# Editing a minibinder against a DUF1292 domain-containing protein from Cohnella

Target sequence: MKVHIISAKMTHDEETGYVGQIQFEVEQHKQPYEVTIQSDNGRNNWSYALNFGSQSGSEEEIQAVDERLEEDDAFFEQFVIAANNSLKASD

Starting binder sequence: MSKKVKNAEVALRNFKAQYEKYGDSELVKKARKRLEKKIEKMKKEDPENAEAFEKIMIIIYDYIREKEQ

Co-folded model of the target and the binder:
Amino acid sequence: MKVHIISAKMTHDEETGYVGQIQFEVEQHKQPYEVTIQSDNGRNNWSYALNFGSQSGSEEEIQAVDERLEEDDAFFEQFVIAANNSLKASD
Amino acid sequence: MSKKVKNAEVALRNFKAQYEKYGDSELVKKARKRLEKKIEKMKKEDPENAEAFEKIMIIIYDYIREKEQ
């Protein structure tokens, strides 16, 4: 499953901690996605939520991405890296 | 807090943001069903935190009821 990052943003807020939002495409999938990631400290213990980017799409495809995010730490980490890079770019 | 409970809380917050952006749309209706199924699965996998998952389900229901009023 090959991902193309479209955009990434990281924000920090005392109530929610570090929240990353990443728009991405998956090769051979019909539609783009958005994943939201959250960590209290911005370093570890990341949680996530996956949605379609702007339109309803294939429920089978989004479920496959969700399972990959849940099961594959290396797959998940690329989104953490993308969000962190957006933060470093503002530094 | 368990990682599954925290995932469910992140998903709830994200769902509210999607509802605020897109309203009562097909995208949001399907996102709600997907979220609810995932929380029920998490509750089965993490029964020690069932009460936390049930509270999140109630919040989803109350949020939707409030928005549809």

All structures and binding effects here were predicted by computation, and none was measured in an experiment.

## Lys4Gln and Gln18Met

The first mutant carried Lys4Gln and Gln18Met, both in the binder's first helix. Lys4 had only grazed target Glu70, while Gln18 had rested against target Asn51.

The pair was computed to be neutral, so the starting design remained the parent, our best design so far. Gln4 still grazed Glu70, and Met18 still lay against Asn51. That contact apparently did not require an amide.

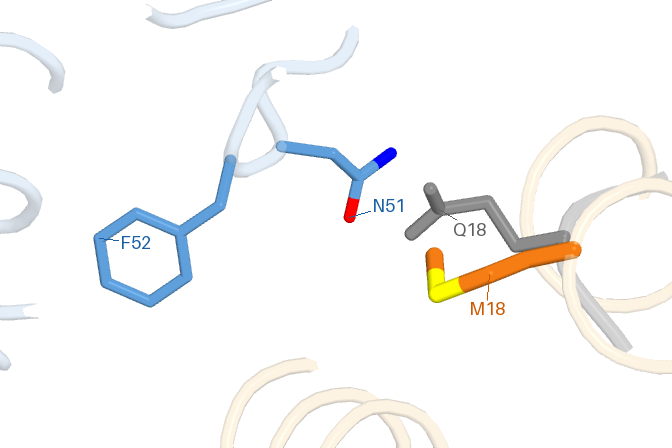
Gln18Met beside target Asn51 and Phe52, with the old side chain in gray, the new one in orange and target residues in blue. The close-ups each come from a single predicted structure, whose polar contacts are dashed; only those that persist from model to model count as bonds in the text.

## Lys3Arg and Glu40Arg

Next came Lys3Arg in helix 1 and Glu40Arg in helix 2. Lys3 had hydrogen-bonded to the backbone of target Trp46, and Glu40 had no lasting partner on the target.

The computed effect was neutral, and the parent stayed. Arg3 merely brushed target Asn45, Trp46 and Ser47, and Arg40 found no partner. A new salt bridge from binder Lys4 to target Glu70 may have offset the lost hydrogen bonding.

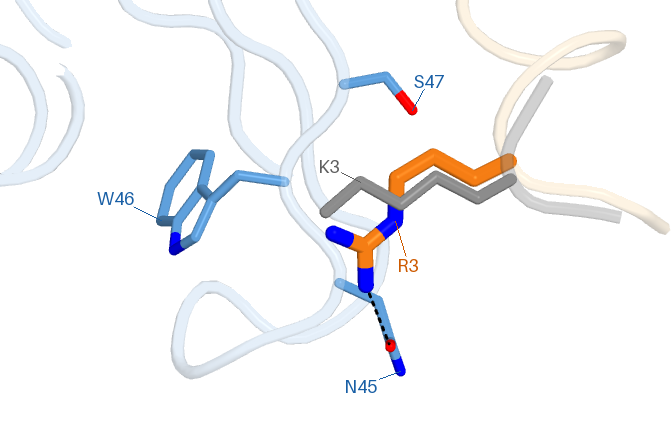
Lys3Arg near target Asn45, Trp46 and Ser47.

## Tyr22Ile and Lys38Glu

Tyr22Ile replaced a helix 1 ring that had touched target Ser54 and hydrogen-bonded to the Gly53 backbone. Lys38Glu, in helix 2, replaced a lysine that had a hydrogen bond to target Tyr48 and a salt bridge to Asp66.

This mutant was computed to be unfavorable and was dropped. Ile22 made no steady contact, and Glu38 put a negative charge beside target Asp66. Repulsion was a likely cost, although losing the tyrosine could also have mattered.

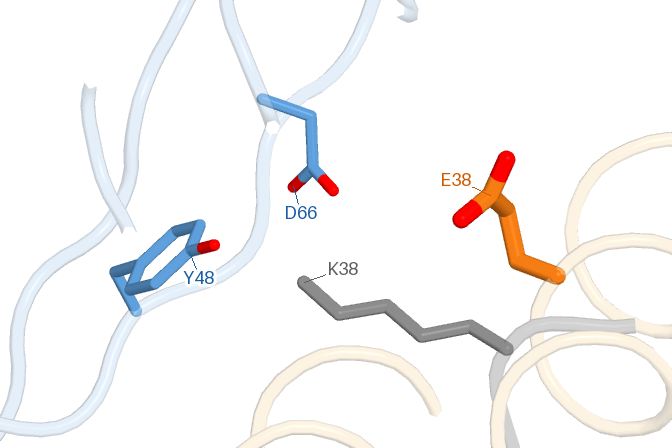
Lys38Glu with target Tyr48 and Asp66.

## Lys6Arg and Gln18Arg

Back in helix 1, the edits were Lys6Arg and Gln18Arg. Lys6 had a hydrogen bond to target Gln38 and a salt bridge to Asp40. Gln18, as we saw, simply leaned on target Asn51.

The result was computed to be strongly favorable, and both edits entered the parent. Arg6 kept the lysine's partners. Arg18 stayed against target Asn51 and added a salt bridge to Glu34, with hydrogen bonds to Asn51 and the backbones of Phe52 and Gly53. Arginine's broad guanidinium group can donate in several directions at once, which made Arg18 the likelier source of the gain, though neither edit was tested alone.

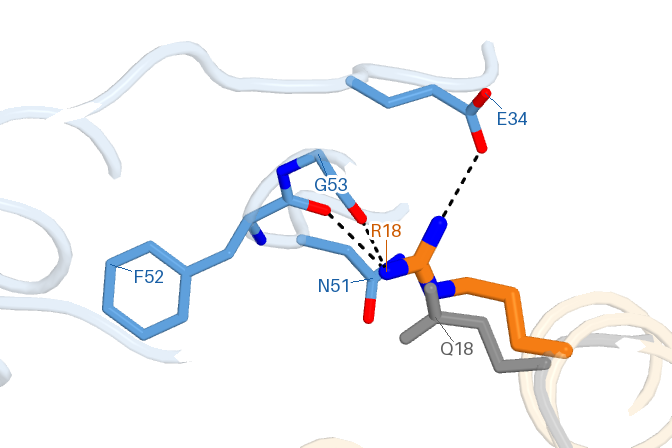
Gln18Arg among target Glu34, Asn51, Phe52 and Gly53.

## Lys3Arg and Arg18Lys

Here Lys3Arg accompanied Arg18Lys, so both positions stayed positive. Lys3 had bonded to the backbone of target Trp46, and Arg18 had linked target Glu34, Asn51, Phe52 and Gly53.

The exchange was computed to be strongly unfavorable, and the parent was kept. Arg3 preserved the backbone bond, but Lys18 lost the salt bridge and hydrogen bonds and hardly reached the target. This suggested that the site needed arginine's length and shape as well as its charge.

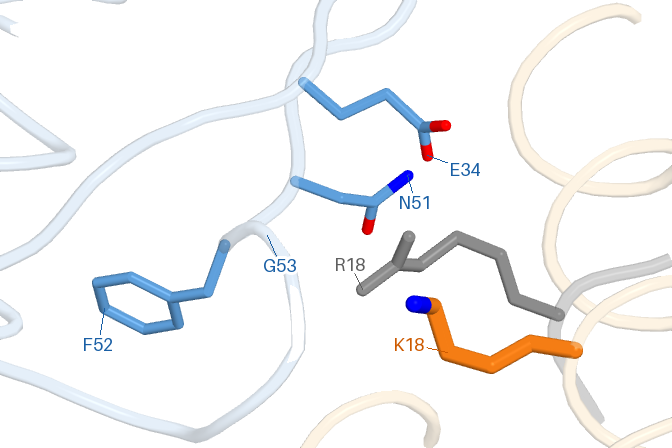
Arg18Lys with target Glu34, Asn51, Phe52 and Gly53.

## Val10His and Leu27His

Val10His and Leu27His put a histidine in each of the first two helices. Val10 had sat against target strand residues Gln38 and Ser47, and Leu27 against target Phe52, Ser54 and Gln55.

Together they were computed to be unfavorable, and neither was retained. Yet His10 spread across the strands and hydrogen-bonded to target Thr36. His27 bonded to the target Gln55 backbone but gave up Phe52 and Ser54, while binder Arg6 lost its links to target Gln38 and Asp40. The new contacts perhaps failed to repay those they displaced.

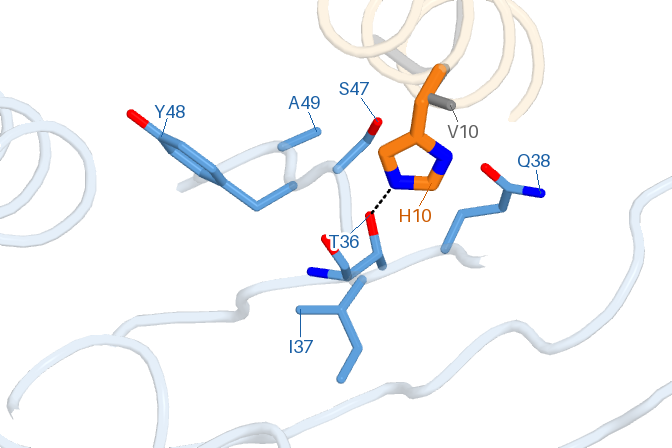
Val10His against target Thr36, Ile37, Gln38, Ser47, Tyr48 and Ala49.

## Arg34Phe and Lys38Phe

Along helix 2, Arg34Phe and Lys38Phe exchanged charges for aromatic rings. Arg34 had lain against target Phe52, Glu59 and Ile62, forming a salt bridge with Glu59. Lys38 had paired with target Asp66 and Glu70 and hydrogen-bonded to Tyr48.

Computed to be strongly unfavorable, this mutant was discarded. It could not be placed reliably on the target, so its contacts were unknown. A plausible cause was the removal of positive charges facing the target's acidic helical surface.

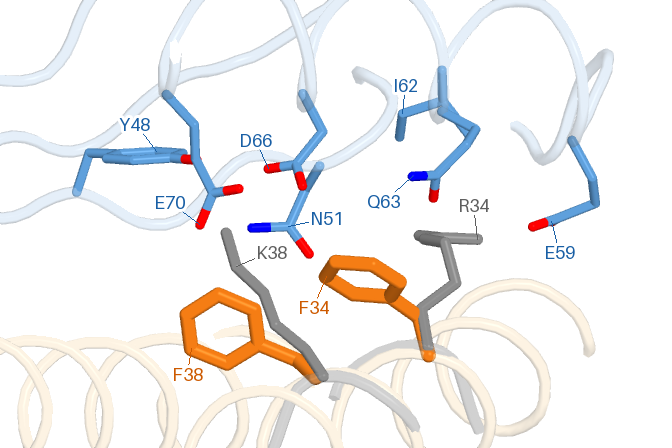
Arg34Phe and Lys38Phe laid onto the parent's pose, near target Tyr48, Glu59, Ile62, Asp66 and Glu70.

## Leu27Phe and Arg34Tyr

Leu27Phe enlarged the side chain beside target Phe52, Ser54 and Gln55, and Arg34Tyr replaced the arginine that met target Phe52, Glu59 and Ile62.

The computed outcome was strongly unfavorable, leaving the parent in place. Phe27 kept the leucine's neighbors, whereas Tyr34 held only target Ile62. The missing salt bridge to Glu59 was a reasonable suspect, but we could not separate it from the added bulk at binder position 27.

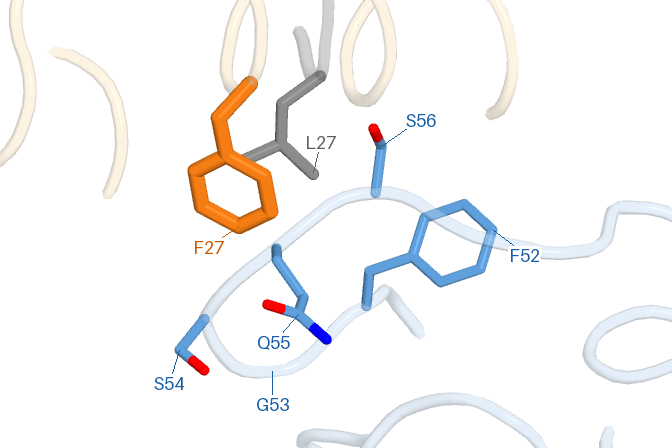
Leu27Phe beside the target stretch from Phe52 to Ser56.

## Ala31Ser and Arg34Phe

This helix 2 mutant combined Ala31Ser with Arg34Phe. Ala31 had just skimmed target Asn51, while Arg34 had bridged to target Glu59 and touched Phe52 and Ile62.

It was computed to be unfavorable and was set aside. Ser31 remained marginal, and Phe34 settled against target Leu50, Ile62, Gln63 and Asp66. So the ring found a surface, but that packing apparently did not substitute for the charge pair.

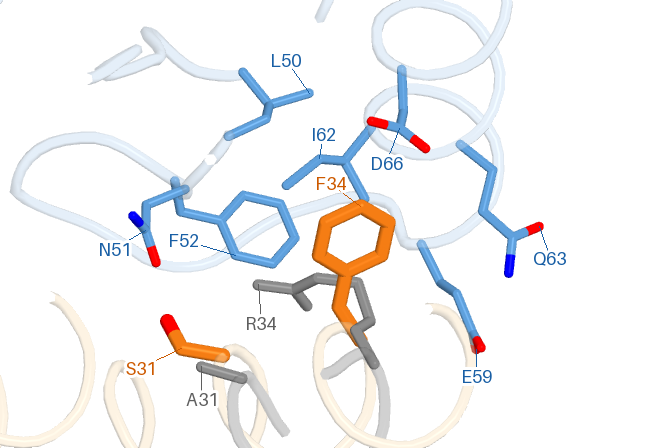
Arg34Phe and Ala31Ser with target Leu50, Asn51, Phe52, Glu59, Ile62, Gln63 and Asp66.

## Arg18Met and Met42Asn

Arg18Met changed the residue linking target Glu34, Asn51, Phe52 and Gly53. Its companion, Met42Asn, fell at a helix 2 position without steady target contact.

The pair was computed to be unfavorable, and the parent stood. Asn42 stayed out of the interface, and Met18 only rested on target Asn51. Methionine has neither charge nor side-chain hydrogen-bond donors, which probably explained the loss.

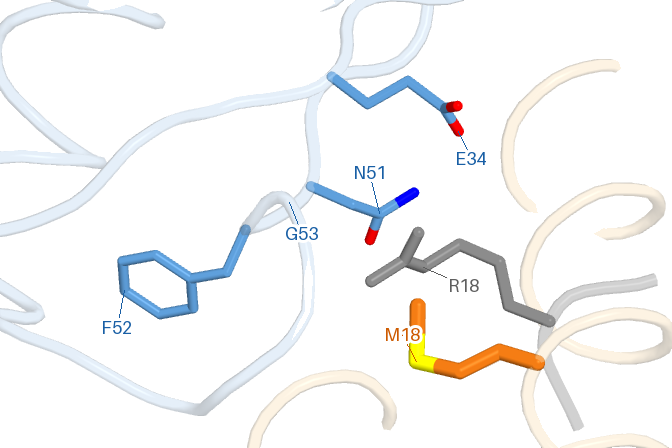
Arg18Met facing target Glu34, Asn51, Phe52 and Gly53.

## Asn7His and Arg34Glu

Asn7His altered a helix 1 residue that had touched target Ser47 and hydrogen-bonded to the Tyr48 backbone. Arg34Glu reversed the charge that had paired with target Glu59.

The effect was computed to be strongly unfavorable, and both edits were dropped. No trustworthy arrangement of the complex emerged. Glu34 may have repelled target Glu59, and His7 may have fitted poorly against the strand, but both ideas remained inferences.

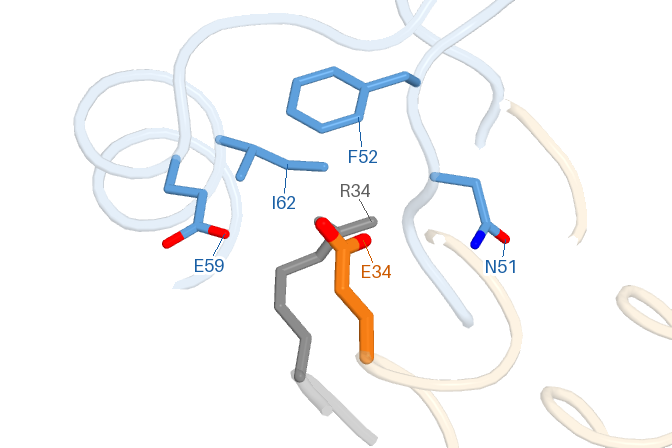
Arg34Glu with target Asn51, Phe52, Glu59 and Ile62.

## Asn14Val and Lys41Arg

Then came Asn14Val in helix 1 and Lys41Arg in helix 2. Asn14 had hydrogen-bonded to target Thr36 and Asn51 and touched Ala49. Lys41 had no stable contact with the target.

This mutant was computed to be favorable and became the parent. Val14 nestled against target Thr36 and Ala49, whose methyl groups plausibly suited a small nonpolar neighbor. Arg41 took over the salt bridge to target Glu70 from binder Lys38, although binder Glu45 now sat near that acid too. Either edit, or both, could have supplied the gain.

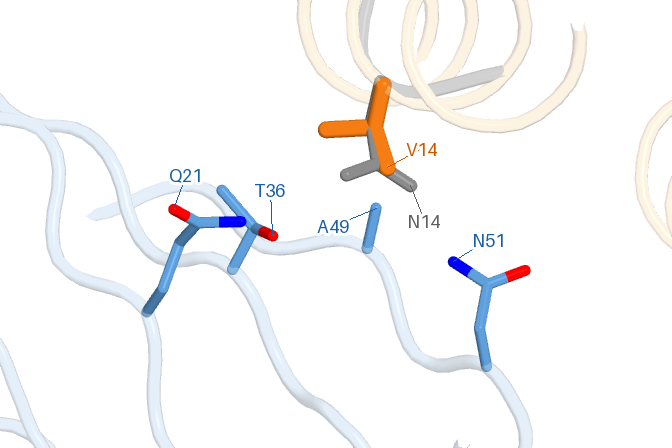
Asn14Val among target Gln21, Thr36, Ala49 and Asn51.

## Val10Leu and Arg32Gln

Val10Leu lengthened the side chain lying on target Gln38 and Ser47. Arg32Gln changed a helix 2 residue with no regular target partner.

The edits were computed to be neutral and were not adopted. Leu10 additionally reached target Thr36, Ile37 and Tyr48, while Gln32 remained uninvolved. Touching more of the strands brought no predicted benefit, and the contacts did not reveal why.

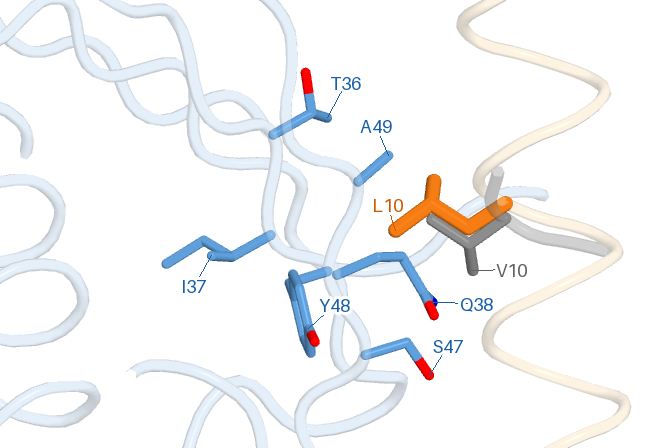
Val10Leu against target Thr36 to Gln38 and Ser47 to Ala49.

## Val10Leu and Ile58Thr

Val10Leu appeared again at the contact with target Gln38 and Ser47, now with Ile58Thr in helix 3, where the isoleucine had not engaged the target.

Once more the computed effect was neutral, and the parent remained. Leu10 made the same wider contacts, Thr58 made no steady ones, and binder Arg6 lost its bridge to target Asp40. Taken together, the two mutants suggested that leucine was simply tolerated.

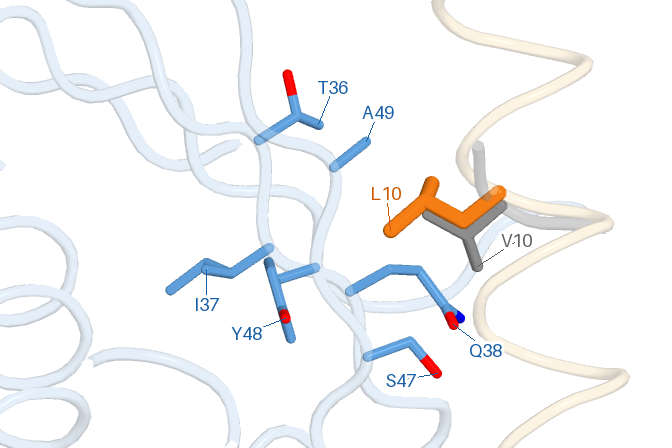
Val10Leu with target Thr36, Ile37, Gln38, Ser47, Tyr48 and Ala49.

## Lys3Arg and Asn7Ser

Lys3Arg and Asn7Ser lay a turn apart in helix 1. In this parent Lys3 only brushed target Trp46, while Asn7 touched target Ser47 and bonded to the Tyr48 backbone.

The combination was computed to be unfavorable and was not kept. Arg3 gained a hydrogen bond to the Trp46 backbone, but Ser7 scarcely reached either of the asparagine's partners. Serine was probably too short for that job.

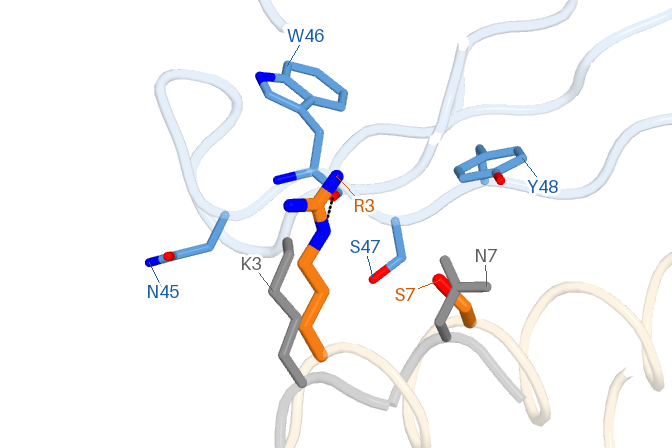
Asn7Ser and Lys3Arg along target Asn45, Trp46, Ser47 and Tyr48.

## Lys3Arg and Phe53Tyr

Lys3Arg was next paired with Phe53Tyr in helix 3. Lys3 had its glancing contact with target Trp46, and binder Phe53 had no persistent target contact.

The mutant was computed to be unfavorable, so the parent held. Arg3 grazed target Trp46 and Ser47, and Tyr53 stayed uninvolved. Binder Arg6 traded its bridge to target Asp40 for a bond to the Asn45 backbone, but that had also happened in a neutral mutant. The contacts left this result unexplained.

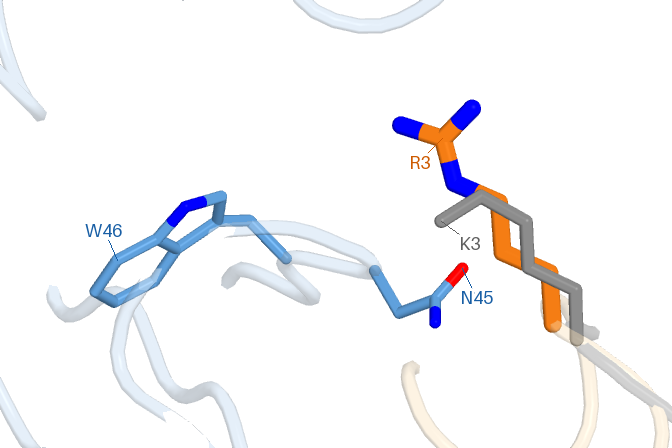
Lys3Arg beside target Asn45 and Trp46.

## Arg13Leu and Arg18Lys

Arg13Leu and Arg18Lys each replaced a helix 1 arginine. Arg13 had leaned on target Thr16. Arg18 had bridged to target Glu34, touched Asn51 and bonded to the backbones of Phe52 and Gly53.

These edits were computed to be strongly unfavorable and were discarded. Leu13 lost contact with Thr16. Lys18 kept the salt bridge this time, yet still lacked the backbone bonds. That again suggested charge alone was insufficient, though Arg13Leu may have shared the cost.

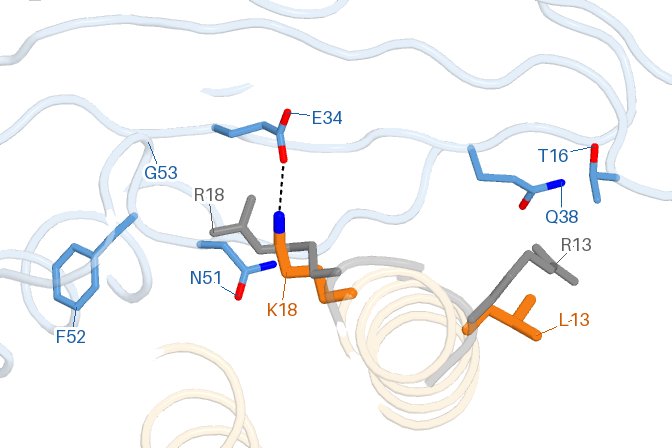
Arg18Lys and Arg13Leu with target Thr16, Glu34, Gln38, Asn51, Phe52 and Gly53.

## Glu9Leu and Lys30Asn

Glu9Leu changed a helix 1 residue with no steady target partner. Lys30Asn changed one in helix 2 that had skimmed target Ser56 and Glu59.

The outcome was computed to be neutral, and neither edit was carried forward. Leu9 stayed clear of the target, and Asn30 hydrogen-bonded to Ser56. Binder Arg6 meanwhile lost its bridge to target Asp40, perhaps canceling any gain.

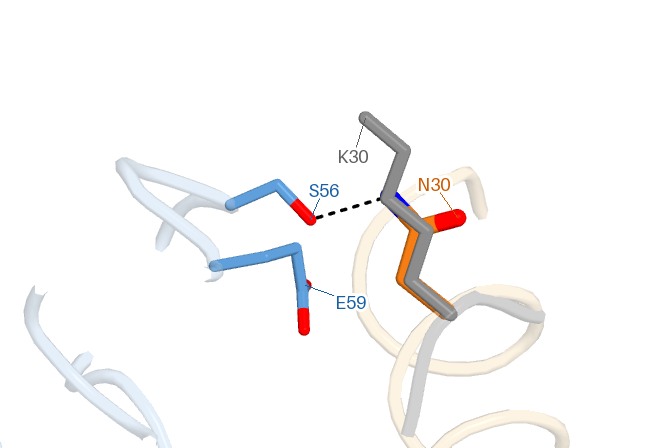
Lys30Asn near target Ser56 and Glu59.

## Lys6Arg, Asn14Val, Gln18Arg and Lys41Arg together

The best design overall carried Lys6Arg, Asn14Val, Gln18Arg and Lys41Arg. Relative to the start, this set was computed to be strongly favorable, and its interface was predicted with confidence.

Final binder sequence: MSKKVRNAEVALRVFKARYEKYGDSELVKKARKRLEKKIERMKKEDPENAEAFEKIMIIIYDYIREKEQ

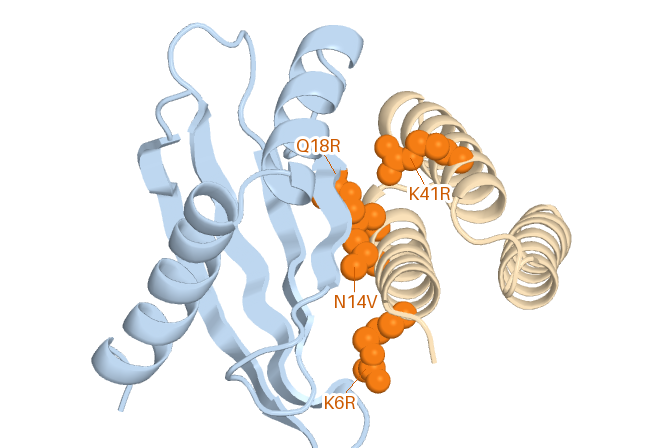
The whole final complex, with the target in pale blue, the binder in pale orange and side chains that differ from the start as orange spheres.

So what did this target want from a binder? On helix 1, the predictions most clearly favored arginine at position 18, joining target Glu34 to the backbone at Phe52 and Gly53. They also favored Asn7 reaching the target Tyr48 backbone, and nonpolar side chains over the strands: valine or leucine at 10, and valine at 14, which was tested only alongside Arg41. Binder Arg6, Arg13 and Tyr22 completed that face, meeting target Asp40, Thr16 and Ser54, respectively.

On helix 2, the predictions favored Leu27 against target Phe52 and the adjoining loop, followed by a positive row of Arg34, Lys38 and Arg41 opposite target Glu59, Asp66 and Glu70. With the caution that every edit came in a pair, they argued against aromatic or acidic residues at binder positions 34 and 38, lysine or methionine in place of Arg18, serine or histidine at 7, and histidines at 10 and 27 together.